Side-chain changes in a minibinder against a Caulobacteraceae response regulator

An exposed phenylalanine is the most distinctive residue of this site on the target, a response regulator from Caulobacteraceae. It sits on a helical face, continuing a strip of leucines bordered by acidic side chains.

Target sequence, which may be one domain of the protein: MRIPSILVIEDEALVALDLEFTLEEMGWSVAGSLGGVGQALAWLDREPCPDAALLDVNLGGETVFPVAKALAARRIPFAFATGYADMVARSDFSAAPTLIKPVDRDLLKQVLDGLLGKPAGAA

Starting minibinder, 82 residues: MFEKIAERLVKLLEKSDGGPEFDWKLRLLKKFLEKLKKGEIKDKERQKFILESFLEDFAEFFGEDEDEYRELKELMKEVLNQ

Here is the predicted structure of the unmutated complex.
């Protein structure tokens, strides 16, 4: 009965808060909420690994892809939640699930259930 | 204390017609207030950070000469003094 922990990477504080509240309402915990690439990389070096992560692609003018690479290296599943789906499609991470903002609650639940419940053997 | 500040912020902002982005953020603020009332956010530093974020974001919807901007600045002073 362990509650899955989710790392949120989003530079707009209120967007991050909305995601945090939505995740908590669905029964997940938020392992951390970080707004920058450097902060996220330092967090991953210092903290226990989350069970999954949600990533916004654009973090105040830098892209999240170095964080996605670090998550992949640690075998942490992740999805994108972004208005920049074309950037994901052109990246090395095009196979990762991508949610278009504003994020639909039912679709978010479906994606996270997939990352956490069933896809461990498929990834 | 942050609950009372959040309530005053909601009352201030409900008078305004700010469009879809404003409305979305106001709905989020109301959700935050409900969680405060239910005791679901216990960490006072987290409560403070969230309120500061709302006050900073909502201030951008108003010109510096508007009464709403001045009231937002006063509420921010109250939050920072906690």
């Amino acid at each position: 009965m362990r509650i899955p922990s989710i790392l949120v990477i989003e530079d707009e504080a209120l967007v991050a808060l909305d995601l945090e509240f939505t995740l908590e309402e669905m029964g997940w915990s938020v392992a951390g909420s970080l707004g920058g690439v450097g902060q996220a990389l330092a967090w991953l070096d210092r903290e226990p690994c989350p069970d999954a992560a949600l990533l916004d692609v654009n973090l105040g003018g830098e892209t999240v892809f170095p964080v996605a690479k670090a998550l992949a290296a640690r075998r942490i599943p992740f999805a994108f939640a972004t208005g920049y789906a074309d950037m994901v499609a052109r990246s090395d991470f095009s196979a990762a699930p991508t949610l278009i903002k504003p994020v639909d609650r039912d679709l978010l639940k479906q994606v996270l259930d997939g990352l956490l419940g069933k896809p461990a053997g498929a990834a | 204390m942050f609950e009372k500040i959040a309530e005053r912020l909601v009352k201030l902002l409900e008078k305004s017609d700010g469009g879809p982005e404003f409305d979305w953020k106001l709905r989020l603020l109301k959700k935050f207030l409900e969680k405060l009332k239910k005791g679901e956010i216990k960490d006072k530093e987290r409560q403070k950070f969230i309120l500061e974020s709302f006050l900073e974001d909502f201030a951008e919807f108003f010109g510096e000469d508007e009464d709403e901007y001045r009231e937002l600045k006063e509420l921010m002073k109250e939050v920072l003094n906690q």

Every structure and outcome here came from prediction, and nothing was measured.

In the starting model, binder helices 2 and 3 and the loop between them covered the target's Leu14, Leu17 and Phe21. Basic binder residues along the edge paired with the target's Glu20, Glu24 and Glu25. Each design was made from the running best, initially this starting sequence.

1. Phe54→Trp, in binder helix 3, came out far behind in the prediction. Phe54 had rested against the target's Leu14 and Leu17, whereas the tryptophan version could not be placed reliably on the target. The larger indole may not have fitted the space over those leucines, despite being aromatic too. The change was dropped.

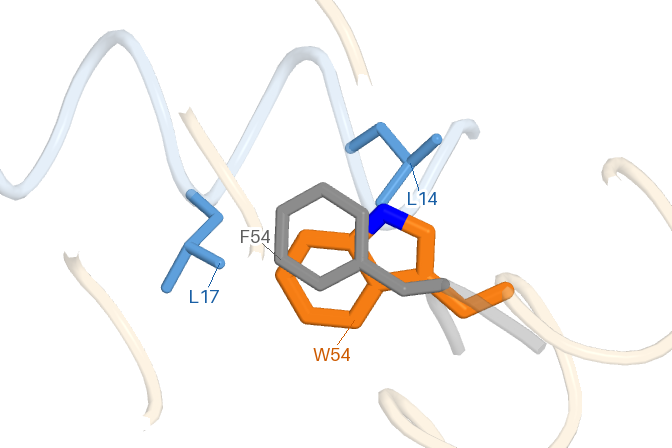
Phe54→Trp beside target Leu14 and Leu17, with the old side chain gray, the new one orange and the target's residues blue. Here and below, any dashes link polar atoms that lie close in one sampled model; the text follows the consensus of the predictions, so the two can differ.

2. With Lys25→Ser, Phe32→Arg and Lys35→Arg, all in binder helix 2, predicted affinity decreased sharply. Lys25 had touched target Leu14, Phe32 and Lys35 had lain against target Phe21, and Lys35 had formed a salt bridge to target Glu25. No dependable binding arrangement emerged afterwards. Replacing a ring with a charge beside Phe21 was a plausible cause, but the three effects could not be separated.

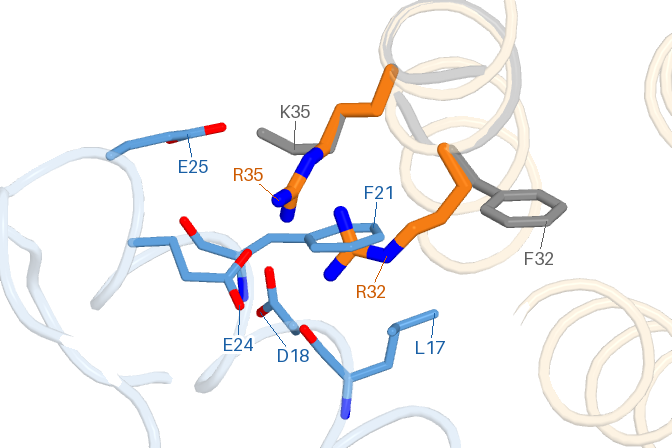
Phe32→Arg and Lys35→Arg, overlaid on the earlier pose, with target Leu17, Asp18, Phe21, Glu24 and Glu25.

3. Trp24→Arg in helix 2, with Ser53→Met and Asp57→Tyr in helix 3, left predicted affinity about level. Trp24 had contacted target Leu14, while Arg24 lay against target Pro102. Met53 settled onto the target's Ala13 and Leu14, which serine had only grazed, and Tyr57 kept the aspartate's contact with Leu14. Binder Lys31 also added packing against target Glu25. Gains and losses may have cancelled, and the starting design remained the running best.

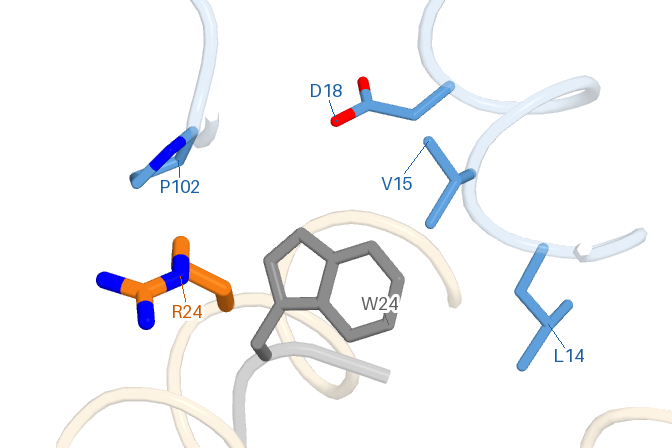
Trp24→Arg with target Leu14, Val15, Asp18 and Pro102.

4. Leu28→Met, in helix 2, made the modelled interface deteriorate severely. Leu28 had occupied the middle of the site, touching the target's Leu14, Leu17, Asp18 and Phe21, and with methionine the binder's placement became uncertain. Both side chains are hydrophobic, so the loss suggested that leucine's compact, forked shape filled this space better than a longer, flexible chain.

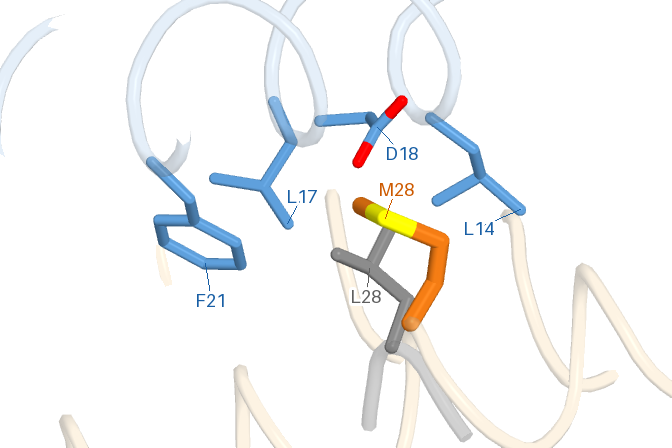
Leu28→Met among target Leu14, Leu17, Asp18 and Phe21.

5. Lys31→Arg, in helix 2, increased predicted affinity. The lysine had leaned on target Phe21 and paired with target Glu25. Arginine kept both interactions, adding a salt bridge to target Asp18 and a hydrogen bond to target Thr22. Its broad guanidinium group can donate hydrogen bonds in several directions, which probably suited this acidic edge enough to outweigh the nearby positive charge of target Arg105. This design became the running best.

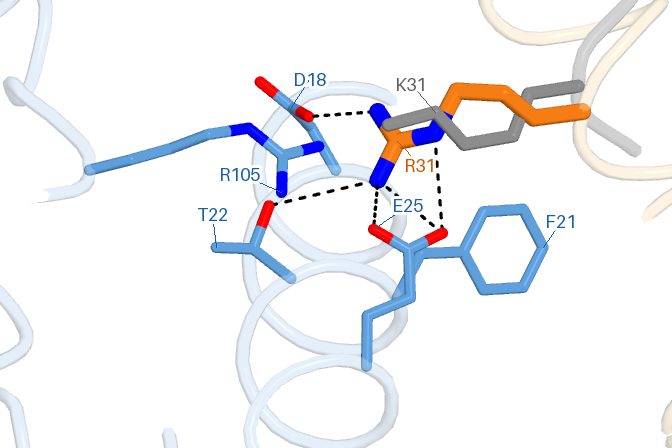
Lys31→Arg with target Asp18, Phe21, Thr22, Glu25 and Arg105.

6. Lys35→Phe, in helix 2, fell far behind the new running best in the prediction. Lys35 had laid its chain against the target's Phe21 and Glu25 while forming a salt bridge with the latter. Phenylalanine retained only the Phe21 contact. A ring apparently could not replace a side chain that offered both a hydrocarbon stem and a positive tip.

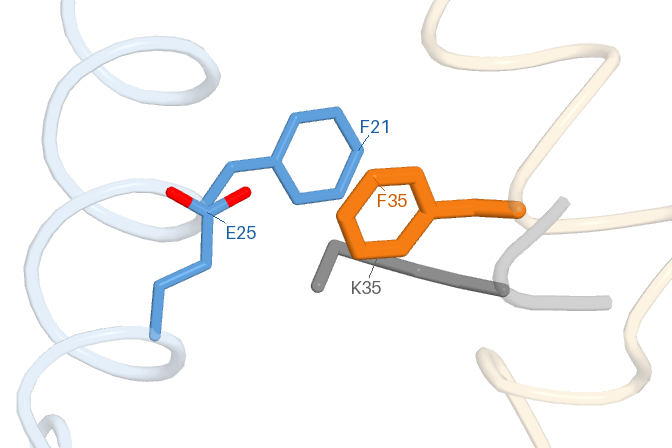
Lys35→Phe beside target Phe21 and Glu25.

7. Leu28→Val, Lys35→Thr and Ser53→Met together brought a large decrease in predicted affinity. Val28 still reached the target's Leu17 and Asp18 but lost Leu14 and Phe21. Thr35 touched target Phe21 without bridging to Glu25, while Met53 made fuller contact with target Ala13 and Leu14. Elsewhere, binder Ile41 left target Phe21, and binder Arg46 lost its salt bridge to target Glu24. The shortened helix 2 side chains were the likelier culprits, though neither was tested alone.

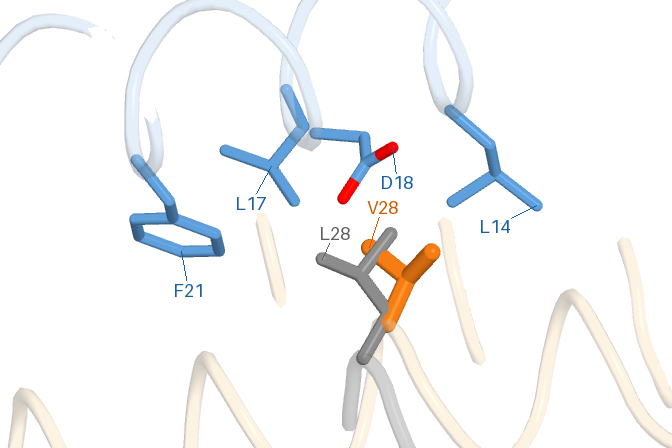
Leu28→Val among target Leu14, Leu17, Asp18 and Phe21.

8. After Lys35→Pro, the modelled interface deteriorated greatly. The lysine's contacts with target Phe21 and Glu25 vanished, and proline made no lasting contact of its own. Binder Ile41 and Arg46 again parted from target Phe21 and Glu24, respectively, although binder Phe32 picked up target Leu17. Besides removing the charge, proline may have distorted helix 2, since it lacks the backbone hydrogen that helical bonding needs.

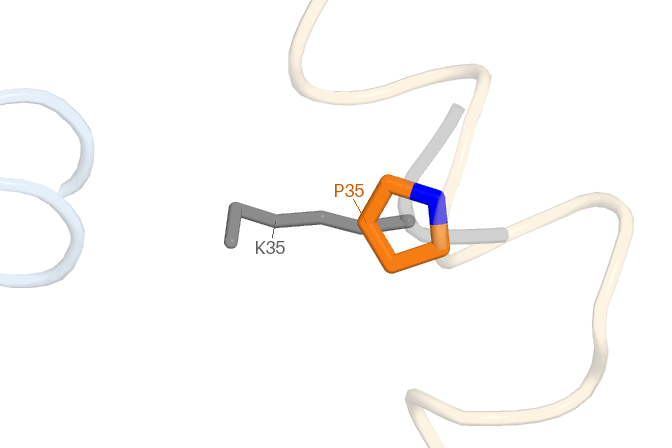
Lys35→Pro, with the old binder overlaid on the new pose and no target residue near enough to draw.

9. Leu28→Ile came out behind in the prediction. Isoleucine kept the target's Leu14 and Asp18 but lost Leu17 and Phe21, and a new hydrogen bond from binder Arg31 to the backbone of target Asp18 did not make up the difference. The two isomers differ in where they branch, so shape again seemed to matter beyond size or hydrophobicity.

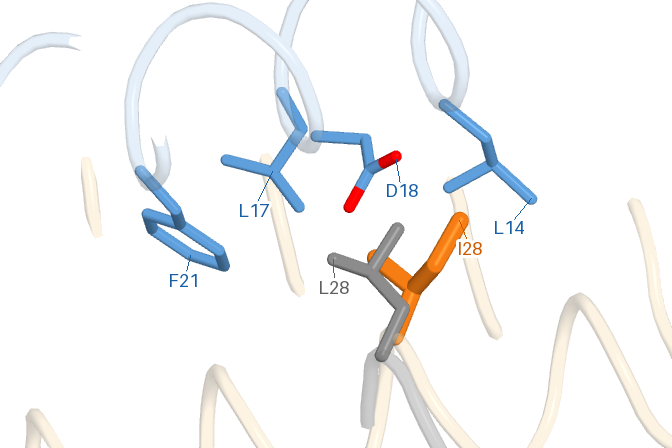
Leu28→Ile with target Leu14, Leu17, Asp18 and Phe21.

10. Leu28→Gly lowered predicted affinity steeply. It removed the side chain that had spanned the target's Leu14, Leu17, Asp18 and Phe21, and the prediction no longer settled on a trustworthy complex. Glycine would be expected both to leave a central cavity and to loosen helix 2.

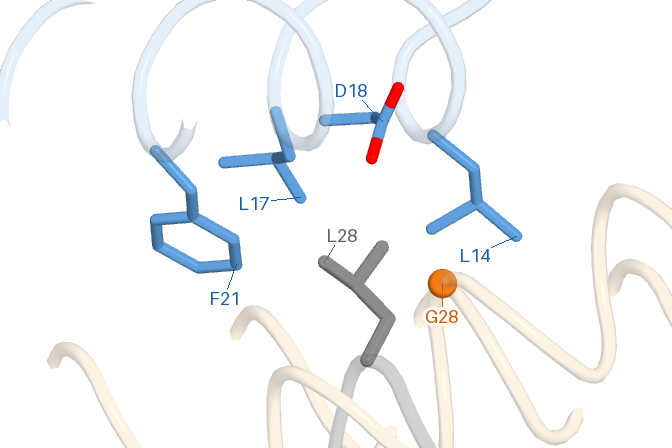
Leu28→Gly facing target Leu14, Leu17, Asp18 and Phe21.

11. Arg31→Met, Phe32→Tyr and Lys35→Arg put the design behind in the prediction. Each new residue still touched target Phe21, but Met31 gave up the polar links to target Asp18, Thr22 and Glu25. Arg35 paired with target Glu24 instead of Glu25 and hydrogen-bonded to the Phe21 backbone. Binder Arg46 lost target Glu24, binder Ile41 lost target Phe21, and binder Phe49 gained target Ala13. Losing the salt bridges to Asp18 and Glu25 plausibly contributed, although no single change could be blamed.

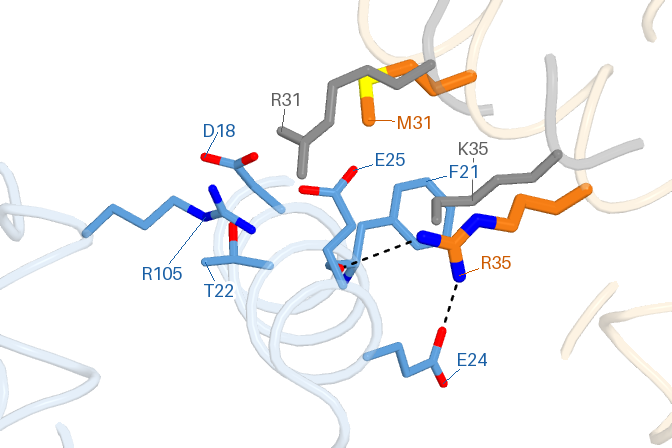
Arg31→Met and Lys35→Arg with target Asp18, Phe21, Thr22, Glu24, Glu25 and Arg105.

12. With Leu28→Val, Ile41→Met in the loop and Ser53→Tyr, predicted affinity decreased. Of the leucine's target partners, valine kept only Asp18. Met41 preserved the loop's contact with target Phe21, and Tyr53 covered target Ala13 and Leu14 more fully than serine had. Binder Asp57 lost target Leu14, while binder Arg31 gained a hydrogen bond to the backbone of target Asp18. Extra bulk at the periphery seemingly did not compensate for thinner packing at the centre.

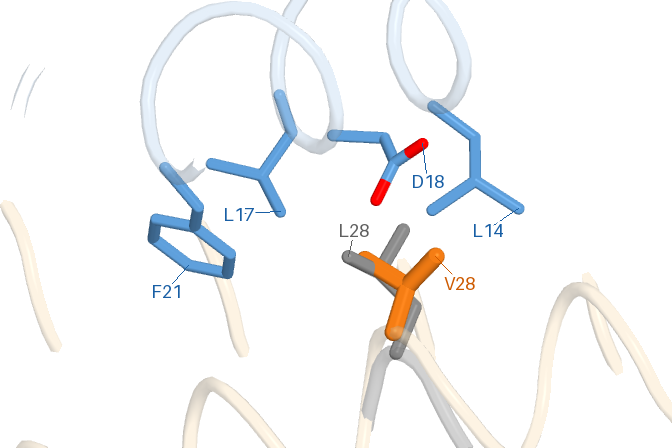
Leu28→Val beside target Leu14, Leu17, Asp18 and Phe21.

13. Lys35→Ile, combined with Arg46→His and Phe54→Val in helix 3, caused a large deterioration of the modelled interface. Ile35 kept target Phe21 but not Glu25, His46 lost the arginine's salt bridges to target Glu20 and Glu24, and Val54 kept target Leu14 but not Leu17. The binder also shifted. Its Trp24 moved from target Leu14 to Lys101 and Pro102, its Lys25 left Leu14 to pair with target Glu12, and its Leu28 lost target Leu17. Removing charge pairs while shrinking a hydrophobic contact may have let it slide.

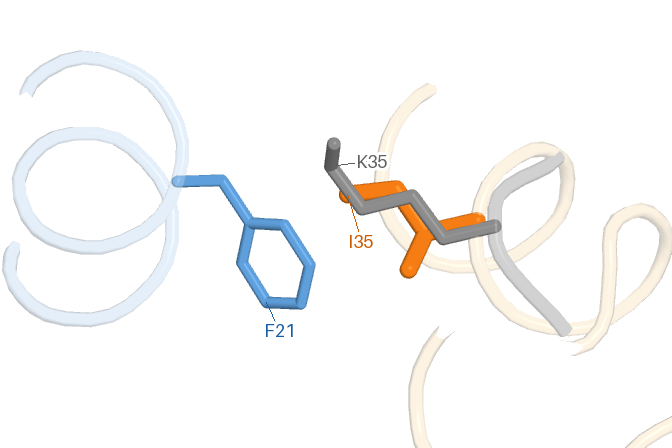
Lys35→Ile near target Phe21, with the old binder overlaid on the new pose.

14. Leu28→Phe, Phe32→Met and Asp57→Ala finished far behind in the prediction. The original residues had covered the middle of the site, target Phe21 and target Leu14, respectively, but the new complex was too uncertain for its contacts to be read. Crowding by a ring at binder position 28 would fit that position's sensitivity to shape, though the other changes could have contributed.

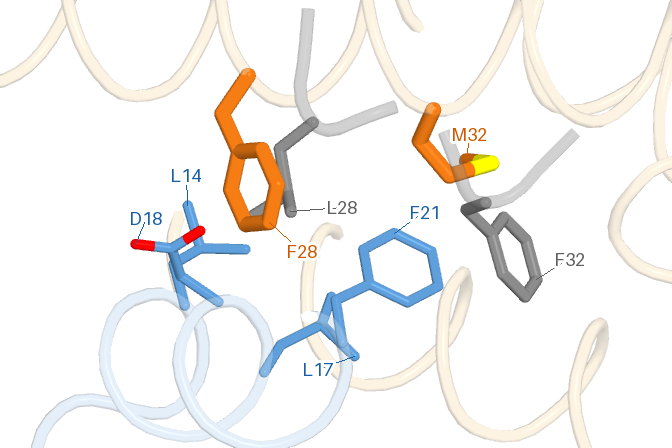
Leu28→Phe and Phe32→Met with target Leu14, Leu17, Asp18 and Phe21.

15. Phe32→Lys, in helix 2, greatly decreased predicted affinity. Phe32 had sat against the target's Phe21, and with lysine there the binder found no convincing position. As with the arginine in design 2, a charge had replaced a ring, this time alone. The position probably belonged to the hydrophobic part of the interface, where a positive charge was unwelcome despite the target's nearby acids.

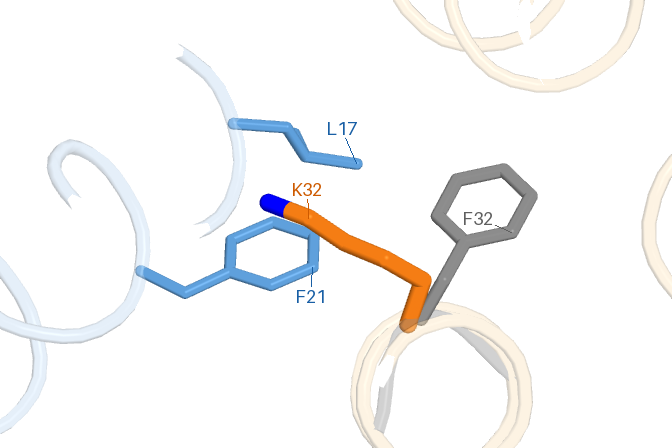
Phe32→Lys, overlaid on the earlier pose, with target Leu17 and Phe21.

16. Lys38→Asn in helix 2, Phe49→Arg in helix 3 and Asp67→Glu in helix 4 came out ahead in the prediction. None of these positions held a consistent contact with the target before or after. The only gain was indirect, as binder Ile50 now touched target Phe21 as well as Leu17. The contacts did not explain how that arose or which change mattered. All three were carried into the new running best.

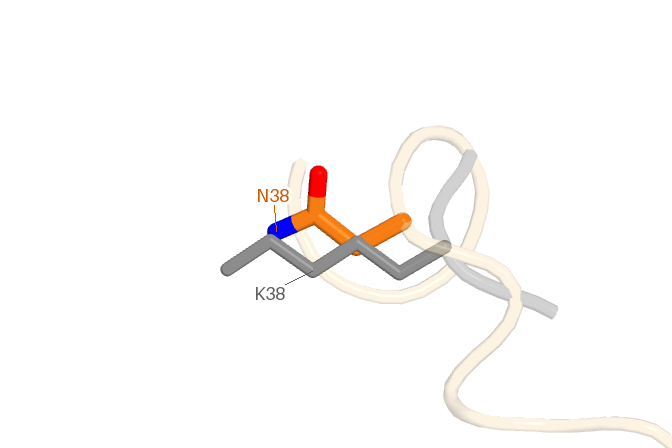
Lys38→Asn, with no target residue near enough to draw.

17. Following Lys25→Ala in helix 2, with Lys44→Leu and Phe54→Ile in helix 3, the modelled interface deteriorated. Ala25 only brushed target Leu14, where the lysine's stem had rested, and Ile54 kept target Leu17 but lost Leu14. Binder position 44 had no stable target contact in either form, and binder Trp24 gained target Asp18. Reduced coverage of Leu14 from both helices was a reasonable explanation, and the changes were dropped.

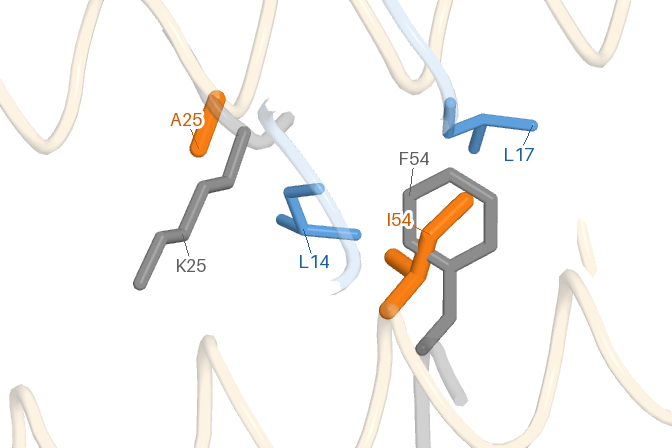
Phe54→Ile and Lys25→Ala beside target Leu14 and Leu17.

The overall best was design 16, which carried Lys31→Arg, Lys38→Asn, Phe49→Arg and Asp67→Glu. It came out far ahead of the start in the prediction, with moderate confidence in its modelled interface.

Final sequence: MFEKIAERLVKLLEKSDGGPEFDWKLRLLKRFLEKLKNGEIKDKERQKRILESFLEDFAEFFGEDEEEYRELKELMKEVLNQ

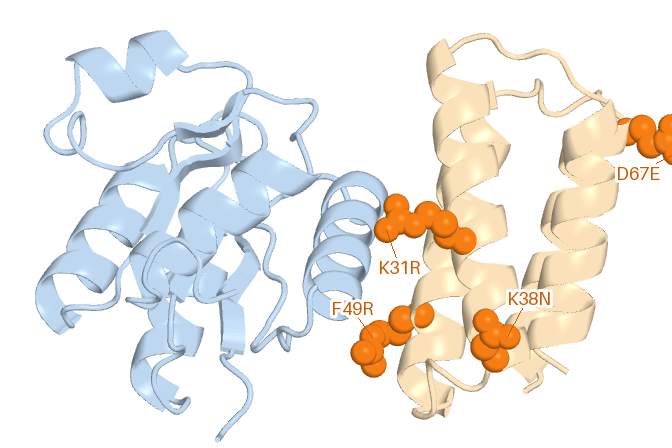
The whole final complex, with the target pale blue, the binder pale orange and the side chains that differ from the start as orange spheres.

The predictions favored a closely fitted hydrophobic cover for the target's Leu14, Leu17 and Phe21. Its centre was binder Leu28, where leucine beat methionine, isoleucine and glycine, and designs containing valine or phenylalanine also fell behind. Phenylalanine was preferred at binder position 32, against target Phe21, and at 54, over the target's leucines. The binder's Ile41 and Ile50 completed the packing around target Phe21, while its Trp24, Lys25 and Asp57 bordered target Leu14.

Along the acidic edge, the predictions favored long, positive binder side chains: arginine at 31 for target Asp18, Thr22 and Glu25, lysine at 35 for target Glu25, and arginine at 46 for target Glu20 and Glu24, although that last position was only changed alongside others. They argued against reshaping binder Leu28, putting a positive charge at 32, enlarging 54 to tryptophan, or trading the lysine at 35 for proline or another uncharged residue.